# Side-chain substitutions in a minibinder against a Brachybacterium HTH lacI-type domain-containing protein

Target, the Brachybacterium HTH lacI-type domain-containing protein (possibly one domain of it): MQRKPIRRPTIATMAGDLGVSPATVSYALNDKPGVSPALRERILAHAREVGWVPNFGAKALRLGLTGNIGLVLVRDPEEISREPYYSSVTAGIESATSASGYELLLRFVEGGTAAELDVYRSWAENRRVDGVVLLDLSVDDPRPRALEELGMPFAVLGDHGGDERFVKVVTPESSDAQILVDHVLACGYDACIQLTGPMRYGHETRRADLLRELCAEAGLRHVLAEAPYTIAGGTQAFSRIGDLDGARAAVIASSDLIALGALREIRSRGIDVPRQMGVISWDDSLIAEVAAPAITALDRAPFLKGRCAGELLARLVRNEVEAGTASASGPSTLVPRESTGPR

Starting minibinder, 92 residues: SIEEYLDQFNRDQLIMMIKNSIRIMMQMKDAGFGNFDEDDEVEEGMVSLKAFLKGYEGMDDDEMDEYFGNFNEEDAKAFLLETLQKMIKMLQ

A model of the two together, with the target as the first chain:
Amino acid sequence: MQRKPIRRPTIATMAGDLGVSPATVSYALNDKPGVSPALRERILAHAREVGWVPNFGAKALRLGLTGNIGLVLVRDPEEISREPYYSSVTAGIESATSASGYELLLRFVEGGTAAELDVYRSWAENRRVDGVVLLDLSVDDPRPRALEELGMPFAVLGDHGGDERFVKVVTPESSDAQILVDHVLACGYDACIQLTGPMRYGHETRRADLLRELCAEAGLRHVLAEAPYTIAGGTQAFSRIGDLDGARAAVIASSDLIALGALREIRSRGIDVPRQMGVISWDDSLIAEVAAPAITALDRAPFLKGRCAGELLARLVRNEVEAGTASASGPSTLVPRESTGPR
Amino acid sequence: SIEEYLDQFNRDQLIMMIKNSIRIMMQMKDAGFGNFDEDDEVEEGMVSLKAFLKGYEGMDDDEMDEYFGNFNEEDAKAFLLETLQKMIKMLQ
Repeated sequence: MQRKPIRRPTIATMAGDLGVSPATVSYALNDKPGVSPALRERILAHAREVGWVPNFGAKALRLGLTGNIGLVLVRDPEEISREPYYSSVTAGIESATSASGYELLLRFVEGGTAAELDVYRSWAENRRVDGVVLLDLSVDDPRPRALEELGMPFAVLGDHGGDERFVKVVTPESSDAQILVDHVLACGYDACIQLTGPMRYGHETRRADLLRELCAEAGLRHVLAEAPYTIAGGTQAFSRIGDLDGARAAVIASSDLIALGALREIRSRGIDVPRQMGVISWDDSLIAEVAAPAITALDRAPFLKGRCAGELLARLVRNEVEAGTASASGPSTLVPRESTGPR
Repeated sequence: SIEEYLDQFNRDQLIMMIKNSIRIMMQMKDAGFGNFDEDDEVEEGMVSLKAFLKGYEGMDDDEMDEYFGNFNEEDAKAFLLETLQKMIKMLQ
């Protein structure tokens, strides 16, 4: 009798063998609650039978002179809804760096900009990366200056709201705003309620200015409230504005979680979506797709933007890019769903 | 499909997405999404939504990374699909 797993047992294969979920196997192996004692023993017995062991060999394979491209994502409870966008951007960056012979080194930090800058200093001192991508520059952002002082190449993804000529991928904020206002008008809404993210970001300041201008040109009322990128933030920001005394308004939210929070509050007030109010997200996501009602969203092609940024940075670290080079990113696409529509 | 969409991500990205999804689901719970009265849709061999989220309460990022340290890419994909299915049920 030949003995073999043709493949190493994994949590996924054990889950399949036992007819249980991967979470159930993981919880049993880690002694977490939610798995009955009988089921836990079945899982443990199966793990022993198939010879499952922790997999920790992957780290030893980093042997070559493969350079790293760095990305630091600041984890902040008020910014968690940006994570779906960042997942796609990160995948795009990884795709481009892999094609260029680089690996992407991700760090998640808590502690804001100060913690992020500490990572850059450590990476520069230990020569862990050849360059970094910067996302979401603030007005007067200290990161570019700090990276220049460290001699660390960097490429910016997005609008920084200032006059500096960074090597960057330009995002189409103006056309994005126009797409959204055109949709609001086409549906016959009379007002725009803009729920921004934190206004310290250049893109949020730019979006606020753009919507104010476009709504004024179109004869739409425009009101604005700032929110953190959270569900509660969207609920509270909408609540500060309210239903505009019964106006037929479209809510334009900077993220899917802000939109979801606003949608929840609108519906709790008995306001019909989309007939009385519309809800639009500046980001497309699984949440926007599967919410009830499903949320009209702007697909900003974050994977492609990440790929452009990774390609640009790879060229920069190879000295193939001149200072101040700006690459365009492609246009966004509106994805109409149930949360907006005609009267 | 969701499964095809996830094929573009490596292990570390998939682990990031799992952690982010769990934290978003905790926000959804706090905002009143989902049914936590136990088990309208829990099948034999599945962790309930309540037990699922309780397993991560109070974990910081390093603790989650340690917890998922034994996941390879296949494990991370399978777990993320289960996580997203639970999230979808919370929204509907």

The site was largely helical. In the starting model, binder helix 2 ran from target F108, past R75 and I80, to T230, I231 and L257. The loop after it met target L260 and R264, while binder helix 5 lay against target L286, I287 and V290. Binder F9 rested on target S87 and A91. All structures and binding effects described here were computed and are not experimental findings.

## 1. Q13->I

Binder Q13, in helix 2, only grazed target T90 and A91. Under Q13->I, the predicted affinity moved upward, and the variant became the running best. I13 packed against target S87, T90 and A91. Its branched hydrocarbon side chain probably suited this surface of small helical residues better than a polar amide, which is costly to withdraw from water.

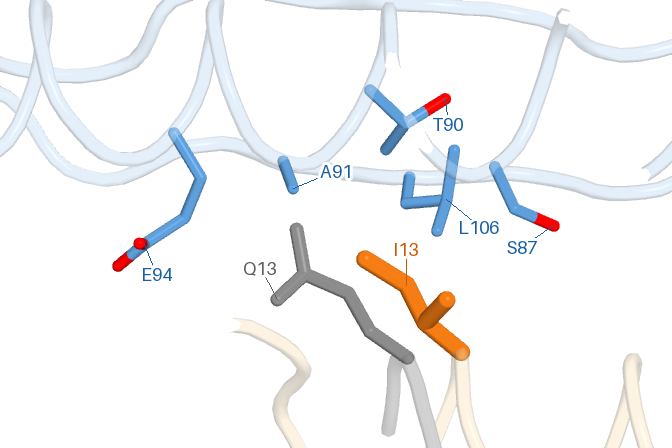
Q13->I beside target S87, T90, A91 and E94, with the old side chain gray, the new one orange and target residues blue. Dashes in these pictures mark polar contacts in a single prediction; the description keeps to bonds found in a majority of the models.

## 2. Q27->K

Binder Q27, also in helix 2, packed against target T230 and I231 and hydrogen-bonded to the I231 backbone. The predicted effect of Q27->K was much weaker binding, and the substitution was dropped. The variant could not be placed on the target with confidence, so its contacts were unknown. Lysine can donate hydrogen bonds but cannot accept them, and it may have been unable to replace the neutral amide at the target backbone.

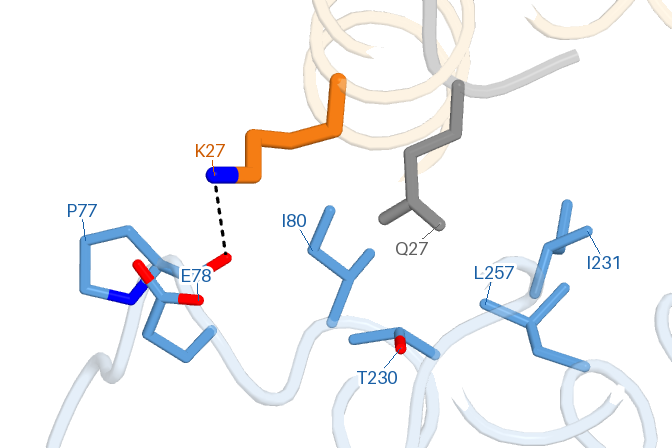
Q27->K with target I80, T230, I231 and L257.

## 3. M46->K and D60->S

Binder M46 and D60 lay in loops, and neither was in sustained contact with the target. Together, M46->K and D60->S were predicted to enhance binding, and both entered the running best. K46 and S60 also stayed clear of the target, so contacts did not explain the gain. The pair made the acidic binder less negative, but neither charge nor either substitution alone could be credited.

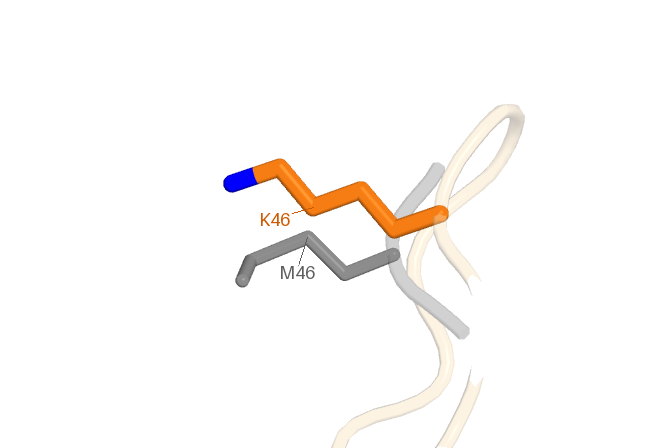
M46->K, with no target residue near enough to be drawn.

## 4. N20->H and Q27->L

In binder helix 2, N20 hydrogen-bonded to target R75, and Q27 held target T230 and I231. The variant carrying N20->H and Q27->L was compared with the running best. Its predicted binding was far worse, and it was set aside.

The binder shifted on the target. H20 packed against target I80, E83 and P84 and hydrogen-bonded to E83, while L27 touched I80 in place of T230 and I231. Binder R23 gained a salt bridge to target E83, binder I24 reached target I287, and binder F33 reached target I231, but binder M28 and L91 both left I287. Leucine's inability to hydrogen-bond through its side chain was a plausible cause, although H20 may have contributed.

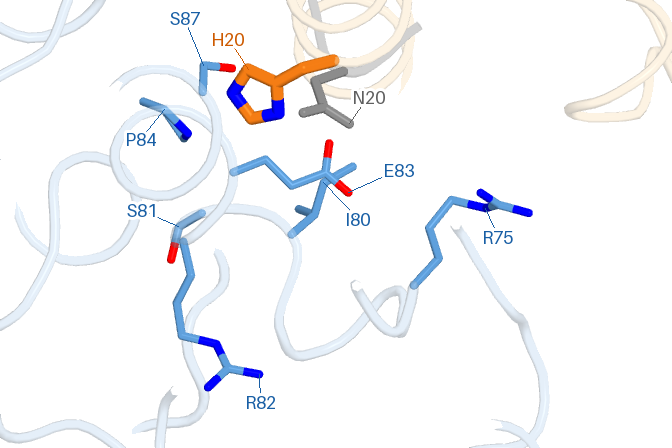
N20->H with target R75, I80, E83 and P84.

## 5. D62->L

Binder D62, in helix 4, had no lasting target contact. With D62->L, the modelled complex seemed about as tightly bound, and the running best was unchanged. L62 did not engage the target either, so the added hydrophobic surface apparently had no partner there.

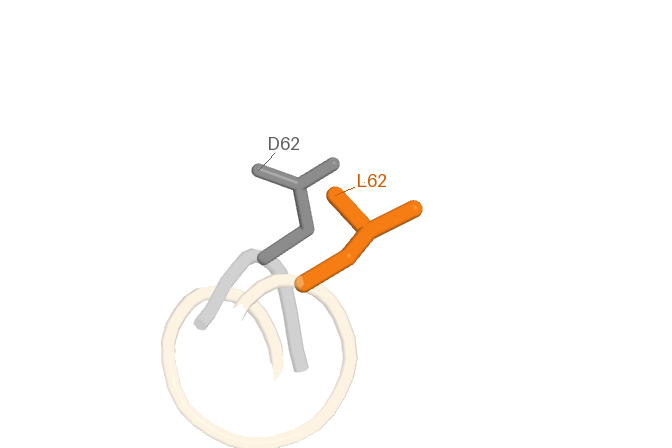
D62->L, with no target residue within drawing range.

## 6. R23->N

Binder R23, in helix 2, lay against target R75, bringing two positive charges close together. Under R23->N, the computed affinity rose, and the substitution was carried forward. N23 formed no persistent target contact. The pose also shifted, separating binder M28 from target I287 and binder D61 from target R75. Relief of repulsion between the arginines probably outweighed those losses.

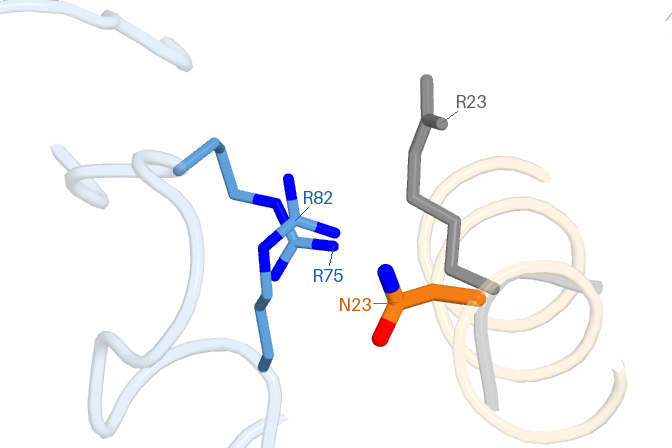
R23->N with target R75 and R82.

## 7. D62->L and G69->A

Neither D62 nor G69, both in binder helix 4, touched the target consistently. The predicted effect of D62->L with G69->A was that binding became neither stronger nor weaker, and the pair was not kept. The new residues also lacked steady contacts. Alanine generally favors helices more than glycine does, but any such benefit was not evident here.

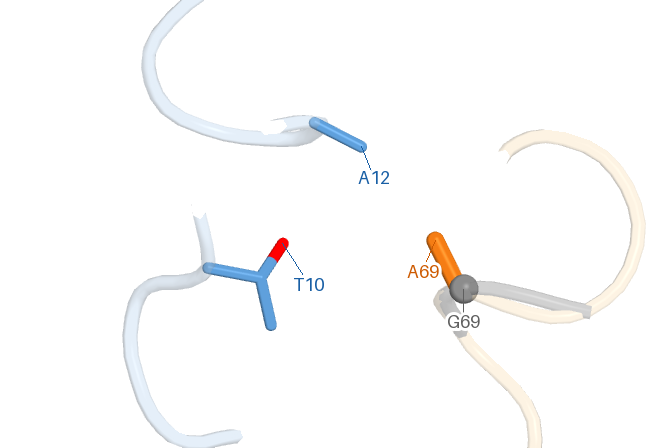
G69->A with target T10 and A12, the old binder superposed on the new pose.

## 8. I24->V and F33->Y

Binder I24, in helix 2, rested on target L257, and binder F33, in the following loop, on target L260 and R264. I24->V with F33->Y was predicted to do little to binding, so the running best stood. V24 and Y33 kept the same partners, and binder Q27 gained a hydrogen bond to target S81. The branched aliphatic group and the aromatic ring both survived, which probably preserved the packing.

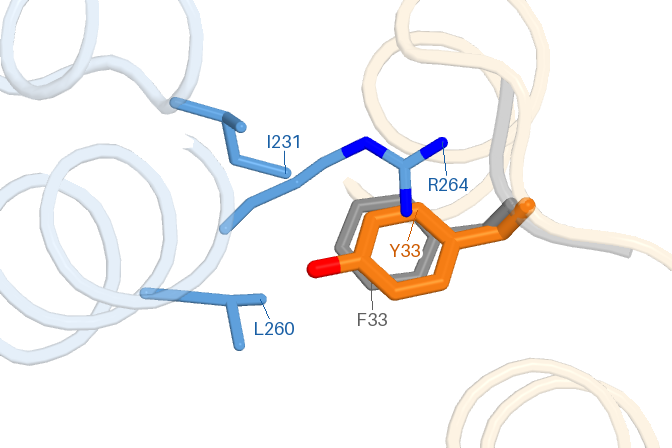
F33->Y with target I231, L260 and R264.

## 9. F9->Q and G32->K

Binder loop residue F9 covered target S87 and A91, while G32, in another loop, hydrogen-bonded through its backbone to target R264. Against the running best, the variant with F9->Q and G32->K was predicted to bind worse, and it was discarded. Q9 only brushed A91, whereas K32 retained the backbone bond. Loss of the ring's packing was a likely cause, but replacing a flexible glycine with a positive residue near R264 could also have mattered.

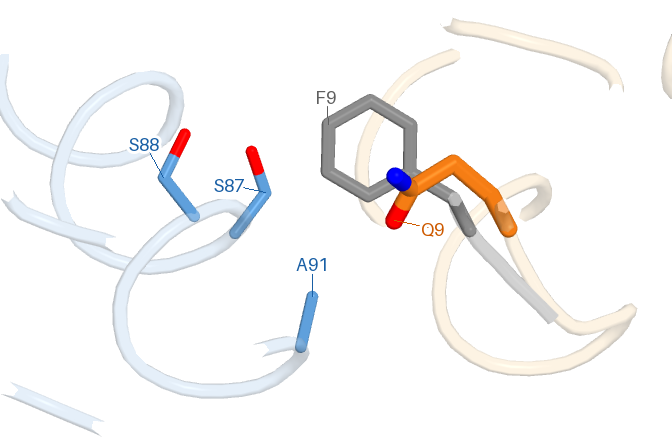
F9->Q with target S87, S88 and A91.

## 10. Q27->K

Q27->K was tried again, now on a running best that included K46, S60 and N23. Binder Q27 still packed against target T230 and I231 and bonded to the I231 backbone. With the substitution, the modelled complex seemed far more loosely bound, and glutamine was retained.

K27 lay against target I80 and made none of the glutamine's contacts. In binder helix 5, I88 lost target L286 and L91 lost target I287. This suggested that Q27 helped seat the binder well beyond its own immediate neighbors.

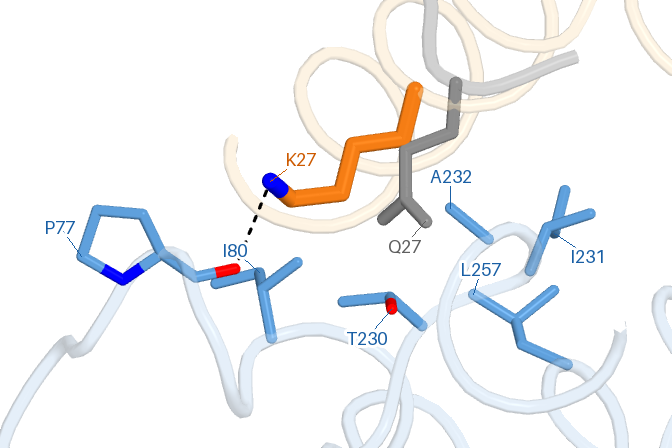
Q27->K with target P77, I80, T230 and I231.

## 11. Q8->E and I13->E

Binder Q8, in helix 1, lightly touched target A91 and F303, and binder I13 packed against target T90 and A91. Under Q8->E with I13->E, the predicted affinity fell sharply, and neither was adopted. E8 had no stable contact. E13 packed against A91 and hydrogen-bonded to its backbone, but sat close to the negative charge of target E94. Repulsion and the cost of partly burying a carboxylate probably outweighed that bond, though the part played by E8 was not isolated.

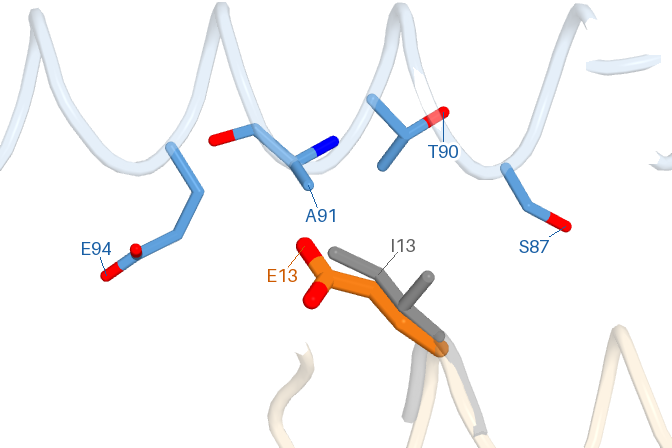
I13->E with target S87, T90, A91 and E94.

## 12. M26->Q

Binder M26 belonged to helix 2 but made no regular contact with the target. M26->Q was expected to leave binding about the same, and it was not carried forward. Q26 was likewise unengaged, which probably explained why this position tolerated a change in polarity.

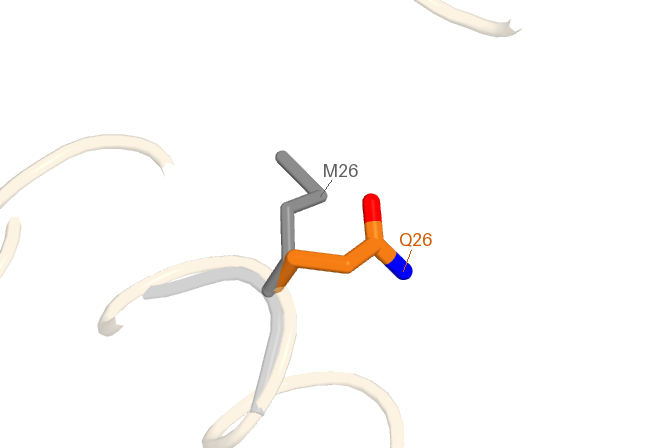
M26->Q, with no target residue close enough to appear.

## 13. I13->V and I88->V

Binder I13 contacted target T90 and A91, and binder I88, in helix 5, contacted target L286 and V290. I13->V with I88->V was predicted to have little effect on binding, and both isoleucines stayed. V13 only skimmed target S87, T90 and A91, while V88 kept both partners. Nonpolar character may therefore have mattered more than exact size at these positions.

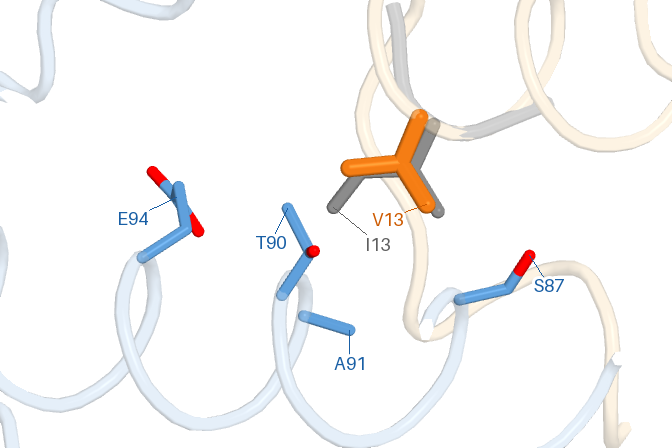
I13->V with target S87, T90, A91 and E94.

## 14. F9->Y

Binder F9 lay across target S87 and A91. The F9->Y variant was judged roughly equivalent to the running best in predicted binding and did not replace it. Y9 still packed against A91, though no longer against S87. Together with step 9, this was consistent with an aromatic ring being useful here and the hydroxyl adding no net benefit.

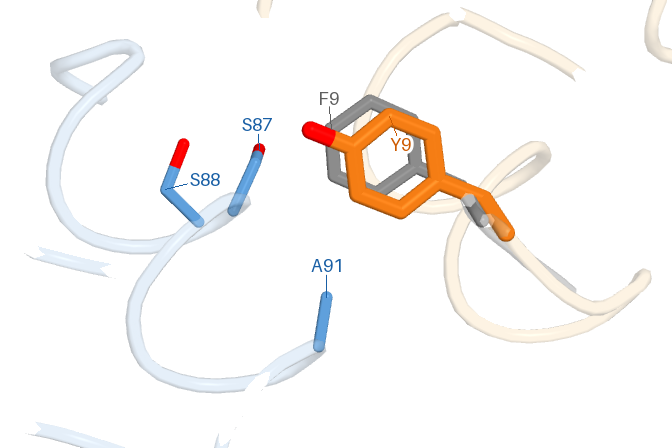
F9->Y with target S87, S88 and A91.

## 15. Q27->S and L84->I

Binder Q27 engaged target T230 and I231, including the I231 backbone, and binder L84, in helix 5, packed against target L286. With Q27->S and L84->I, the modelled complex seemed much more loosely bound, and the pair was dropped.

S27 made only glancing contact with I231. I84 remained on L286, but binder I88 lost that contact. Elsewhere, binder M16 gained packing with target T90, and binder N20 a hydrogen bond to target S87. Serine was probably too short to reach the I231 backbone, although a contribution from I84 could not be excluded.

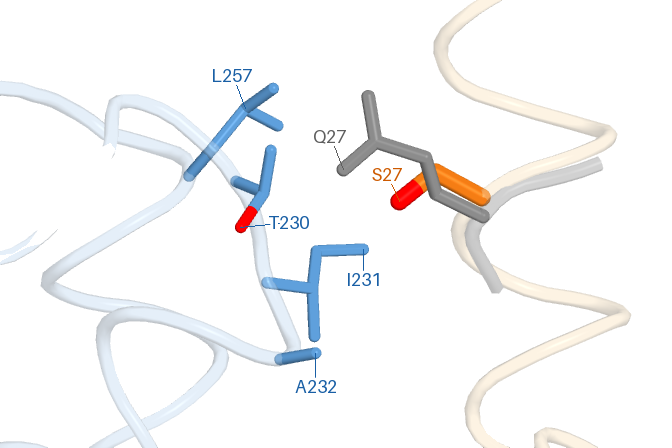
Q27->S with target T230, I231, A232 and L257.

## 16. D61->K

Binder D61, in helix 4, by now lay against target E110, a residue of the same charge. Under D61->K, the predicted affinity hardly moved, and the running best was retained. K61 packed against E110 and formed a salt bridge with it. Such pairs often yield little when exposed to water, which may have been the case here.

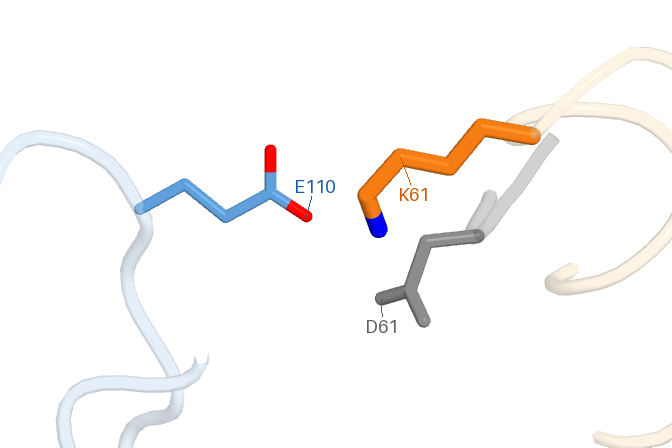
D61->K with target E110.

## 17. N23->D

Binder N23 had no enduring contact with the target. The predicted effect of N23->D was essentially unchanged binding, and asparagine was kept. D23 formed a salt bridge with target R82. The similar outcomes with asparagine and aspartate suggested that removing the original arginine mattered more than supplying an opposite charge.

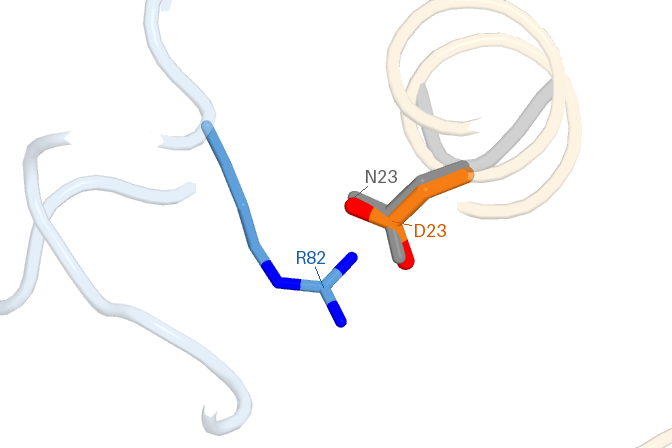
N23->D with target R82.

## The resulting design and what the target favored

The overall best design: SIEEYLDQFNRDILIMMIKNSINIMMQMKDAGFGNFDEDDEVEEGKVSLKAFLKGYEGMSDDEMDEYFGNFNEEDAKAFLLETLQKMIKMLQ

It carried Q13->I, R23->N, M46->K and D60->S. Its interface was modelled with confidence, and its predicted binding was far better than that of the starting design.

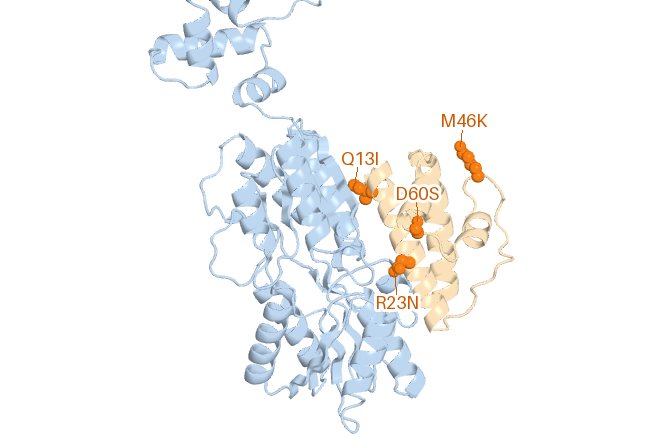
The whole final complex, with the target pale blue, the binder pale orange and side chains that differ from the start as orange spheres.

The predictions most clearly favored glutamine at binder position 27, packed against target T230 and I231 and hydrogen-bonded to the I231 backbone. Every variant that replaced it was predicted to bind far worse, although only lysine was tried alone.

Nonpolar packing carried most of the remaining interface. Over target S87, T90 and A91, the predictions favored an aromatic residue at binder position 9 and isoleucine or valine at 13. Binder M16 and M17 extended this patch, with M16 reaching target L73 and F108. Binder I24, M28 and F33 covered target L257, I231 and L260, respectively, and the backbone of binder A31 and G32 bonded to target R264. Binder L84, I88 and L91 supplied aliphatic contacts across target L260, L286, I287 and V290. Conservative exchanges at binder positions 9, 13, 24, 33 and 88 were tolerated without predicted gain.

At binder position 23, the predictions favored asparagine or aspartate over an arginine facing target R75. On the evidence of paired substitutions, they also argued against glutamate at binder position 13, near target E94, and against giving up the ring at 9. New salt bridges from binder positions 23 and 61 brought no predicted advantage, while K46 and S60 were favored together for reasons the contacts did not reveal.